# Side-chain requirements of a minibinder against a Rotaria importin domain

The binder covers a largely helical surface of the Importin N-terminal domain-containing protein from Rotaria, where exposed aliphatic and aromatic side chains lie among polar and charged ones. All structures here are predicted, and every outcome is computed from them rather than measured.

Target sequence: MESSSDLRSMIEQTLTMIITPDQQLIEKGQTQLQALELLDTYALALTEISIDNKRDISIRQLAGVLLRKYVSKHWTKDIENFIEPEVPEQVCR

Starting binder, 64 residues: SLSPKLLRKIKEVVATLKQILDKIDNGGLPEDFFPGEGDEETVEELIEAFKAAYEFWSKILKAA

The predicted pose of the binder on its target:
């Protein structure tokens, strides 16, 4: 991961490919996304895209959907790496 | 572990997310972040993503 700008651009390109009505681009974008999901900054890039009001709403929505999926899948794993105790019971999310 | 550059970026997105969510709690959709092109379902999905992101990154910051 040489530059955070490069990673975000790659993810934006990948999301753009996935929403394009072209089967070859969709398949290529989905394959690229699987590799990008392995990067430490993947979730951060999705967050940055979803809050960027200069991006197309379809791209932002897709980024948001993928971010929720990522957080749901990795929540316990990332928390255990940084936080040993469970979240307080009053935090309902 | 988190690099200083990554930690700074996380702090920035948390601050932005809080601003968006605070505006929503104060009774309005911030038009800057929700231009009139999105339908209600898309807007709702984005709001849920913002809530999930805020909680996730806030916990990461507390652990760091």
């Amino acid at each position: 991961m040489e530059s955070s700008s490069d990673l975000r651009s790659m993810i934006e390109q990948t999301l753009t490919m996935i929403i394009t009505p072209d089967q070859q681009l969709i398949e290529k974008g989905q394959t690229q996304l699987q590799a990008l999901e392995l990067l430490d900054t993947y979730a951060l890039a999705l967050t940055e895209i979803s809050i960027d009001n200069k991006r197309d709403i379809s791209i932002r929505q897709l980024a948001g959907v993928l971010l929720r999926k990522y957080v749901s899948k990795h929540w316990t794993k990332d928390i255990e790496n940084f936080i040993e105790p469970e979240v307080p019971e009053q935090v309902c999310r | 572990s988190l690099s200083p550059k990554l930690l700074r970026k996380i702090k920035e997105v948390v601050a932005t997310l809080k601003q968006i969510l605070d505006k929503i709690d104060n009774g309005g959709l911030p038009e800057d972040f929700f231009p009139g092109e999105g339908d209600e379902e898309t807007v709702e999905e984005l709001i849920e993503a913002f809530k999930a992101a805020y909680e996730f990154w806030s916990k990461i910051l507390k652990a760091a």

The binder's first helix lies along target Leu44 and Ile51, its connecting loop reaches Asn53 and Arg60, and its second helix runs past Gln61 and Arg68 toward Trp75. Each round alters the parent sequence, meaning the best design so far, and is compared with it.

## Round 1: K5L, E37N, G38W, A63M

Together, K5L, E37N, G38W and A63M leave the modelled interaction about the same. In the binder's loop, Trp38 gains contact with target Ile57, while Met63 in the second helix loses alanine's packing against Phe82 and Ile83, so gain and loss may cancel. Positions 5 and 37 have no steady partner before or after.

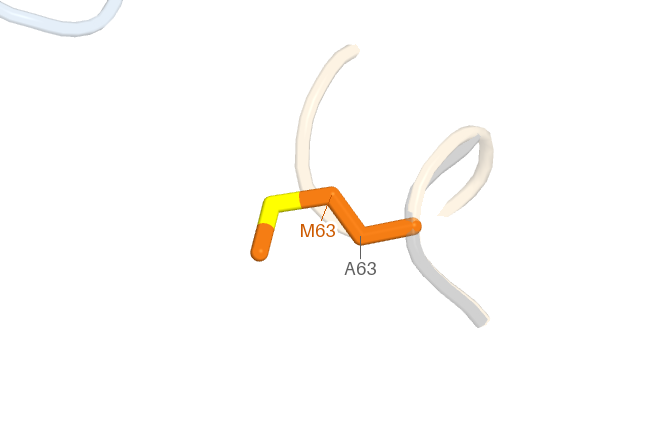
A63M, with the old binder laid onto the new pose, the old side chain gray and the new one orange; target residues, blue in close-ups, are too distant to appear. In every panel, a dashed line is a polar contact in that particular model; some don't hold up in repeat predictions, and the text doesn't count them.

## Round 2: T42N

Predicted binding is essentially unchanged by T42N. Threonine and asparagine, both small and polar, each rest against target Gln61 from the second helix.

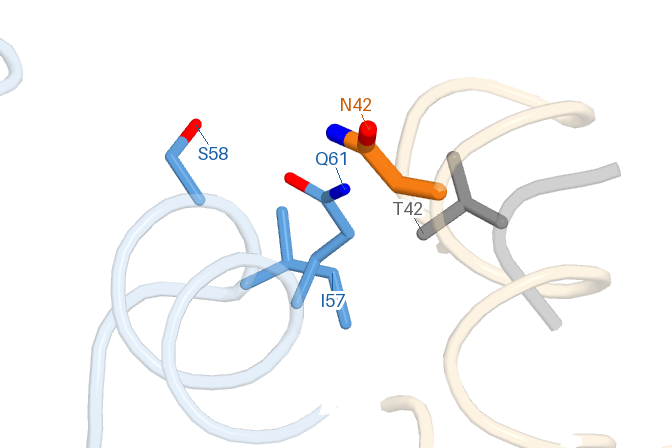
T42N beside target Ile57, Ser58 and Gln61.

## Round 3: L6G, K9R, A52Y, A63D

With L6G, K9R, A52Y and A63D, the modelled interface holds level. In the first helix, Gly6 replaces a marginal leucine and Arg9 preserves the salt bridge to target Glu48. In the second, the larger Tyr52 reaches target Arg68, but Asp63 gives up Phe82 and Ile83.

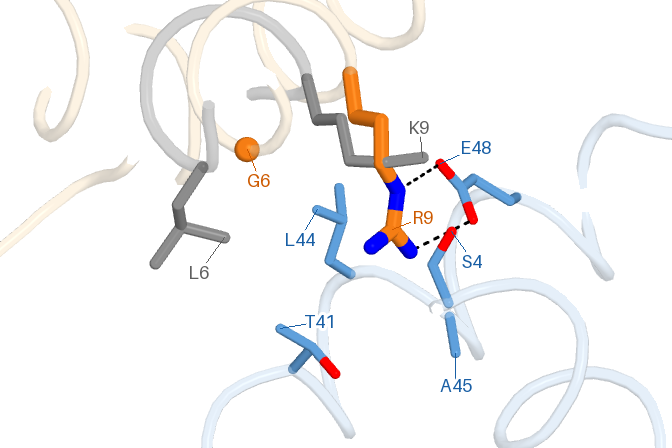
K9R and L6G near target Ser4, Thr41, Leu44 and Glu48.

## Round 4: K9R, V13A, F33I, A49G

The combination K9R, V13A, F33I and A49G is predicted to bind about as tightly as the parent sequence. Shrinking binder residues 13 and 49 loosens their packing, on target Leu44, Thr47 and Ile51 and on Gly64 and Arg68 respectively, and Ile33 loses Ile51. Binder Arg9 keeps its salt bridge and may offset these losses.

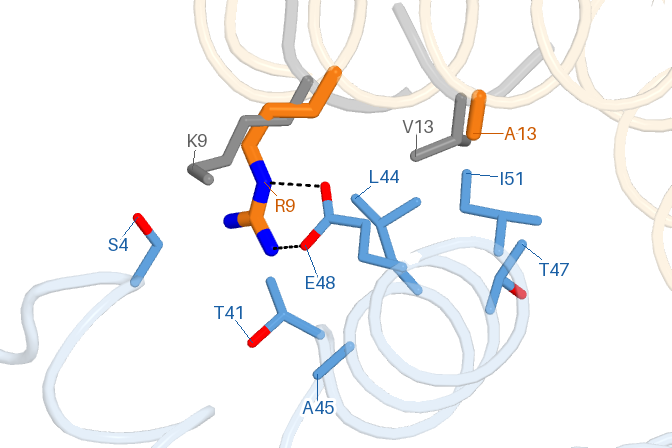
K9R and V13A among target Leu44, Thr47, Glu48 and Ile51.

## Round 5: E55F

E55F makes little difference to the modelled interaction. The second-helix glutamate only grazes target Trp75, whereas phenylalanine lies against it, so an added aromatic contact does not necessarily bring a benefit.

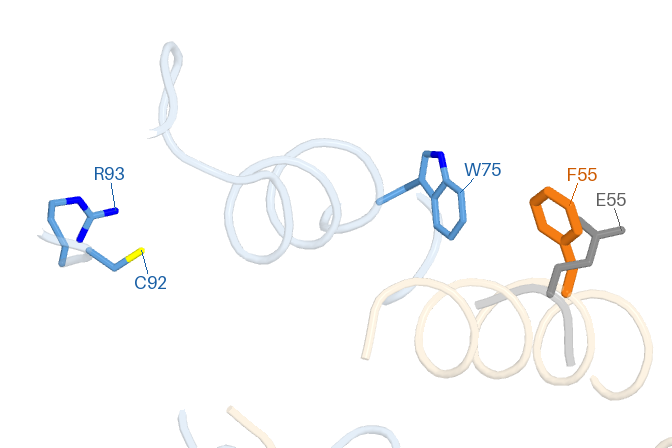
E55F with target Trp75, Cys92 and Arg93.

## Round 6: I20V

After I20V, predicted binding stays much as it was. The shorter valine no longer holds target Ile51, a loss perhaps tolerated because other first-helix residues still cover that side chain.

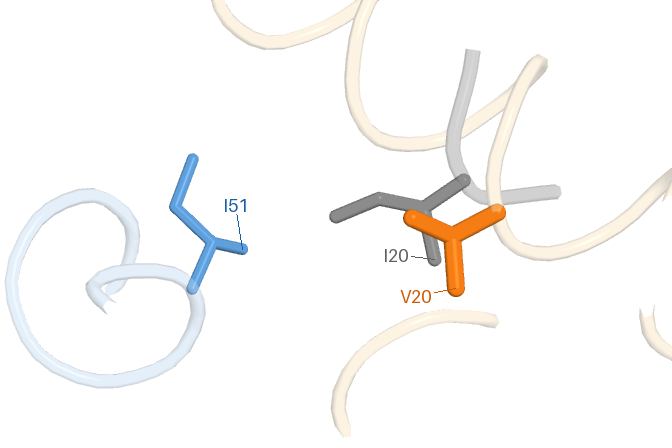
I20V and target Ile51.

## Round 7: K9R

With K9R alone, the modelled interaction gets stronger. Like lysine, arginine lies on target Leu44 and forms a salt bridge with Glu48; the Ser4 contact disappears, and binder Val13 now also touches target Glu48. The broad guanidinium group may pair better with the carboxylate, although such similar contacts do not establish the cause.

Arg9 enters the parent sequence. Its presence in rounds 3 and 4 suggests that the accompanying substitutions there masked its benefit.

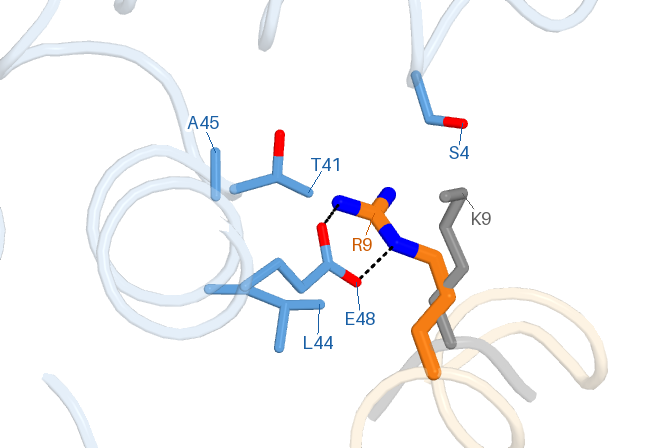
K9R beside target Ser4, Leu44 and Glu48.

## Round 8: V13N, L46E, A52Q, A53Y

Under V13N, L46E, A52Q and A53Y, the modelled interface deteriorates sharply. Binder Asn13 loses target Leu44 and Glu48, and Glu46 gives up leucine's packing on Arg60 and Gln61. Binder Gln52 stays peripheral, while Tyr53 meets Leu67 and Arg68 and hydrogen-bonds to the Gly64 backbone.

Neighbouring binder residues also lose their hold on Gln61 and Arg68. Polar groups at two aliphatic sites, or crowding at position 53, are plausible causes that this round cannot separate.

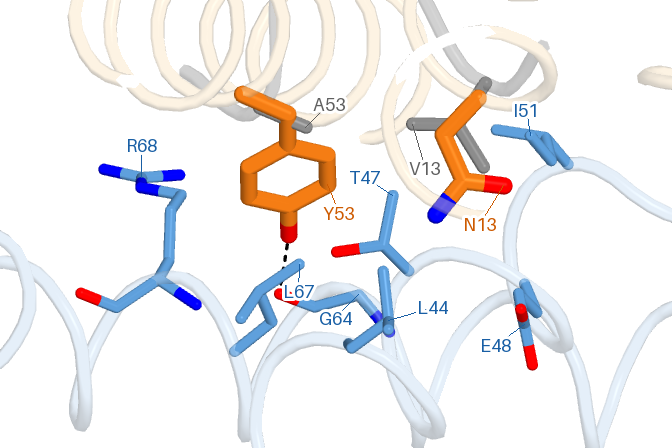
V13N and A53Y with target Leu44, Thr47, Ile51, Gly64, Leu67 and Arg68.

## Round 9: F56Y

F56Y has no appreciable effect on predicted binding. With its added hydroxyl, this second-helix ring still sits against target Val71 and Trp75, though no longer against Asp78.

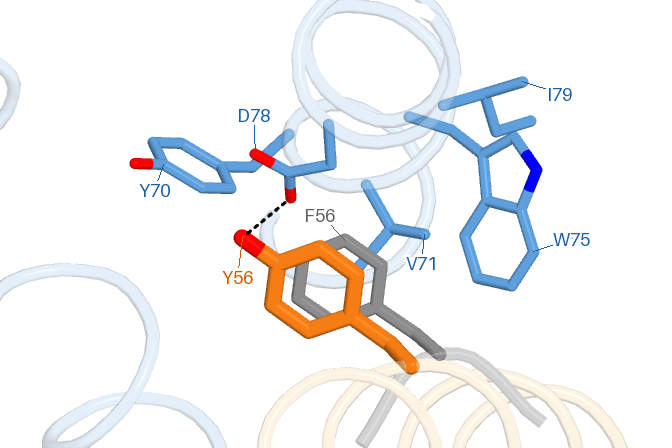
F56Y near target Val71, Trp75 and Asp78.

## Round 10: L46Y, F56R, K59M, I60V

The design carrying L46Y, F56R, K59M and I60V is predicted to bind more weakly. The binder shifts, with Tyr46 meeting target Gly64 instead of Arg60 and Gln61. Further along the second helix, Arg56 retains only Trp75, Met59 loses Trp75 and Val60 loses Phe82. A ring may be too bulky for the leucine site, but the other losses could matter as much.

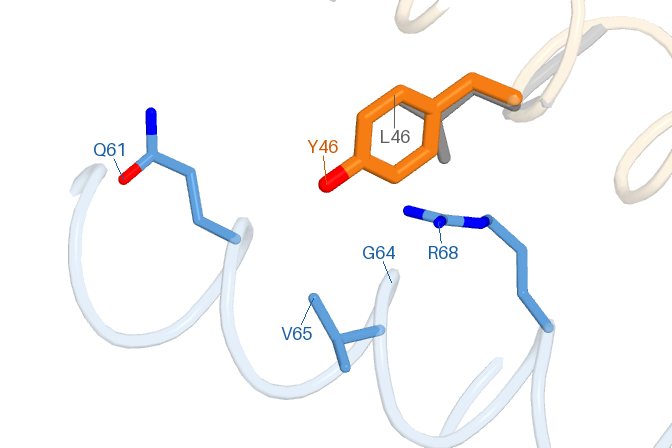
L46Y with target Gln61, Gly64, Val65 and Arg68, the old binder superposed on the new pose.

## Round 11: T42A

The modelled interaction is largely indifferent to T42A. Alanine still touches target Gln61, suggesting that the threonine hydroxyl is dispensable in this parent sequence.

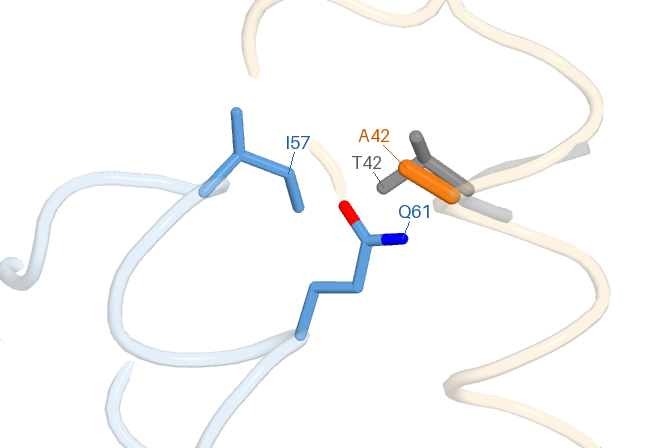
T42A beside target Ile57 and Gln61.

## Round 12: E45D, E48R, F56Y, K59R

When E45D, E48R, F56Y and K59R are made in the second helix, the modelled interface improves. Binder Arg59 keeps lysine's packing on target Trp75 and adds a salt bridge to Asp78, while Asp45 preserves the hydrogen bond to Gln61. Binder Tyr56 retains only Val71, and Arg48 stays against target Arg68 despite their like charges.

The new salt bridge is an attractive explanation, particularly as F56Y alone was neutral, but no variant isolates it. All four substitutions pass into the parent sequence.

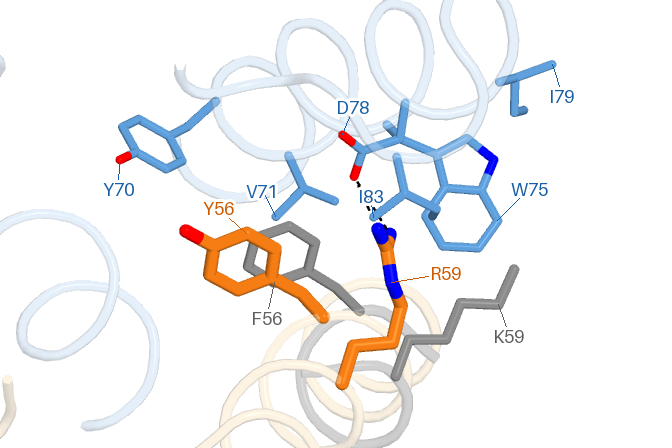
F56Y and K59R with target Val71, Trp75 and Asp78.

## Round 13: T16I

T16I leaves predicted binding about where it stands. Both side chains contact target Ile51 from the first helix, and making this contact more hydrophobic brings no evident advantage.

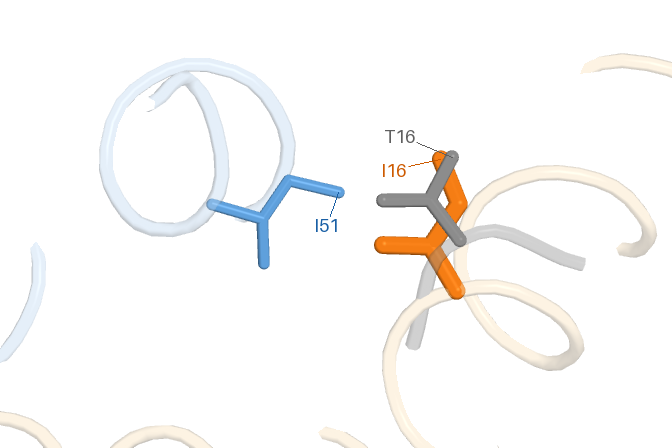
T16I and target Ile51.

## Round 14: R9P, T16A, L17Q, E55N

With R9P, T16A, L17Q and E55N, the modelled interaction gets much weaker. Binder Pro9 loses the salt bridge to target Glu48 and only brushes Leu44. Binder Ala16 and Gln17 give up packing on Ile51, the glutamine meeting Thr47 instead, while Asn55 remains marginal. Proline also lacks a backbone amide hydrogen and may distort the first helix, although its share of the damage is unknown.

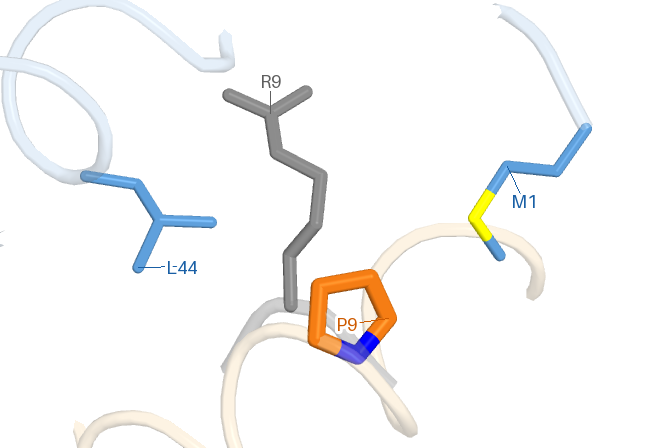
R9P near target Met1 and Leu44, the old binder overlaid on the new pose.

## Round 15: D45E, L46W, A53I, R59Y

The modelled interface deteriorates severely on introducing D45E, L46W, A53I and R59Y. The binder moves, and Trp46 lies on target Gly64, away from Ile57, Arg60 and Gln61. Binder Tyr59 loses both Trp75 and the Asp78 salt bridge.

New contacts do not compensate: Glu45 trades its hydrogen bond for a salt bridge to target Arg68, and Ile53 reaches Thr47, Leu67, Val71 and Trp75. As in round 10, an aromatic residue at binder position 46 accompanies displacement, which suggests limited room there.

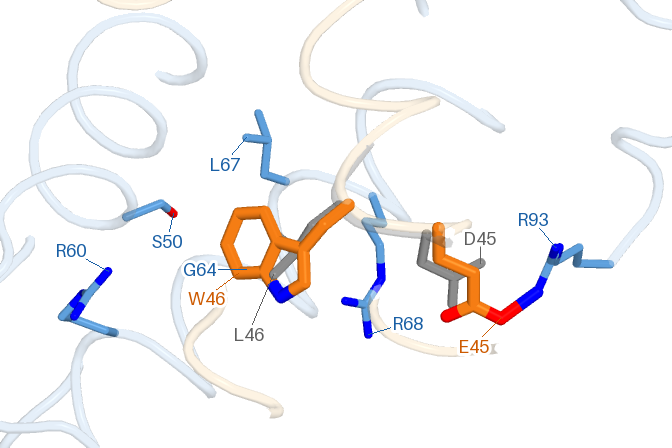
L46W and D45E with target Arg60, Gly64 and Arg68, the old binder superposed on the new pose.

## Round 16: F33Y, R48P, F50M, A53G

Predicted binding remains comparable after F33Y, R48P, F50M and A53G. Binder Tyr33 keeps phenylalanine's contacts, Pro48 still touches target Arg68, Met50 holds Ile51 but loses Ser50, and Gly53 makes little contact. Proline and glycine usually destabilize helices, and the contacts do not explain why both are tolerated here.

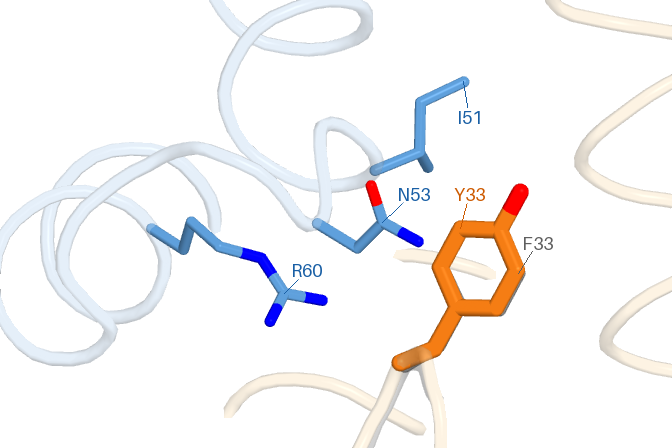
F33Y beside target Ile51, Asn53 and Arg60.

## Round 17: I10M

I10M yields a modelled interaction of similar strength. Methionine takes over isoleucine's first-helix contact with target Leu44, consistent with a site that accepts different hydrophobic shapes.

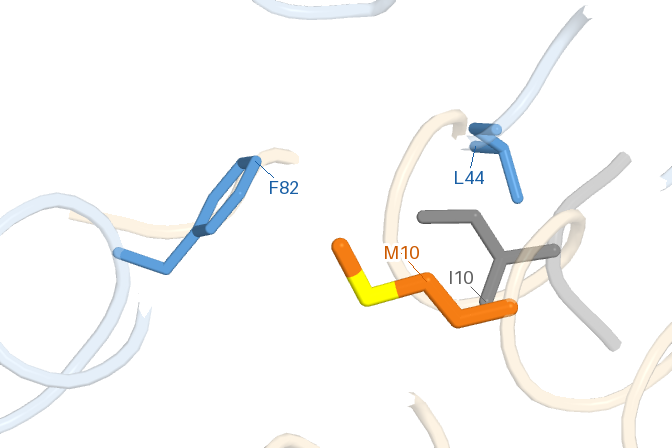
I10M near target Leu44 and Phe82.

## Round 18: F33I

The modelled interface fares about the same with F33I. The loop residue loses its packing on target Ile51 and Asn53 but keeps its backbone hydrogen bond to Arg60, as every variant at this position does.

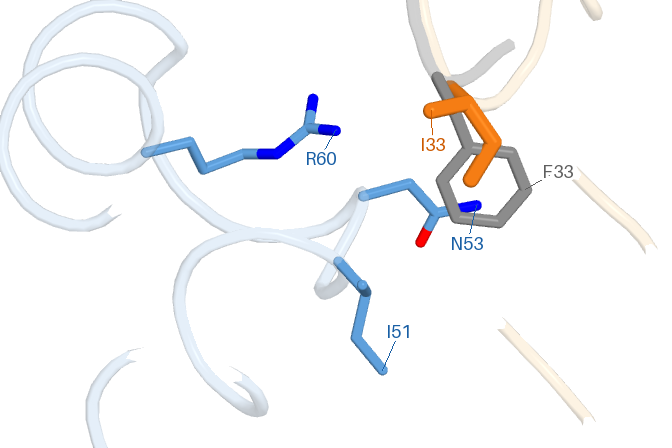
F33I with target Ile51, Asn53 and Arg60.

## Round 19: E41R

E41R scarcely alters predicted binding. Neither side chain at this second-helix position steadily contacts the target, which probably explains why the charge reversal is tolerated.

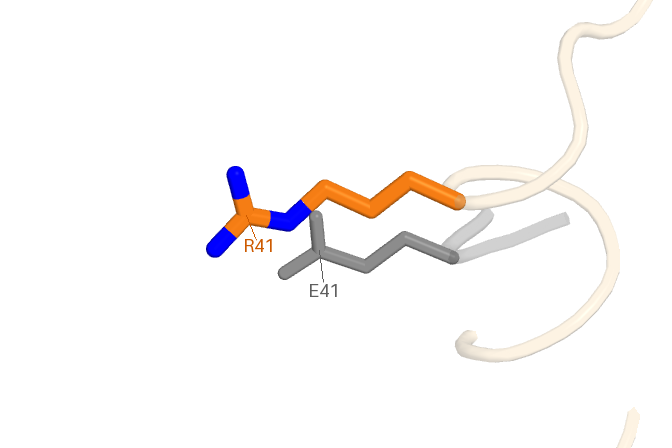
E41R, with no target residue near enough to be drawn.

## The resulting design

The best design is that of round 12, which carries K9R, E45D, E48R, F56Y and K59R. It is predicted to bind more tightly than the starting binder, and its interface is modelled with confidence.

Final sequence: SLSPKLLRRIKEVVATLKQILDKIDNGGLPEDFFPGEGDEETVEDLIRAFKAAYEYWSRILKAA

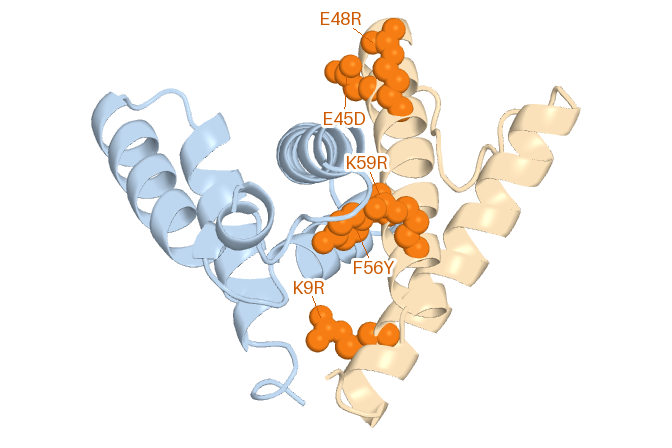
The final complex, with the target pale blue, the binder pale orange and side chains that differ from the start as orange spheres.

## What the target asks of a binder

The predictions favor a hydrophobic contact face supported by salt bridges. Arginine at binder position 9, facing target Glu48, is the only substitution shown to help on its own. Arginine at 59, against target Trp75 and Asp78, is favored as part of a group.

The favored designs keep aliphatic residues at binder positions 13 and 17 near target Ile51, leucine at 46 by Arg60 and Gln61, and small residues at 49 and 53. They also retain an aromatic ring at 56 on target Val71 and an acidic residue at 45 bonded to Gln61. Binder Trp57 lies on Ala43 and Leu44 and hydrogen-bonds to Thr47, but its importance is untested. Binder positions 10, 16, 20, 33, 41, 42 and 55 each tolerate a single substitution.

The predictions argue against proline at 9, polar residues at 13 or 17, charged or aromatic residues at 46, and bulk at 53. Each warning comes from combined substitutions, so the firmer lesson is to preserve the existing packing and charge pairs before adding larger side chains.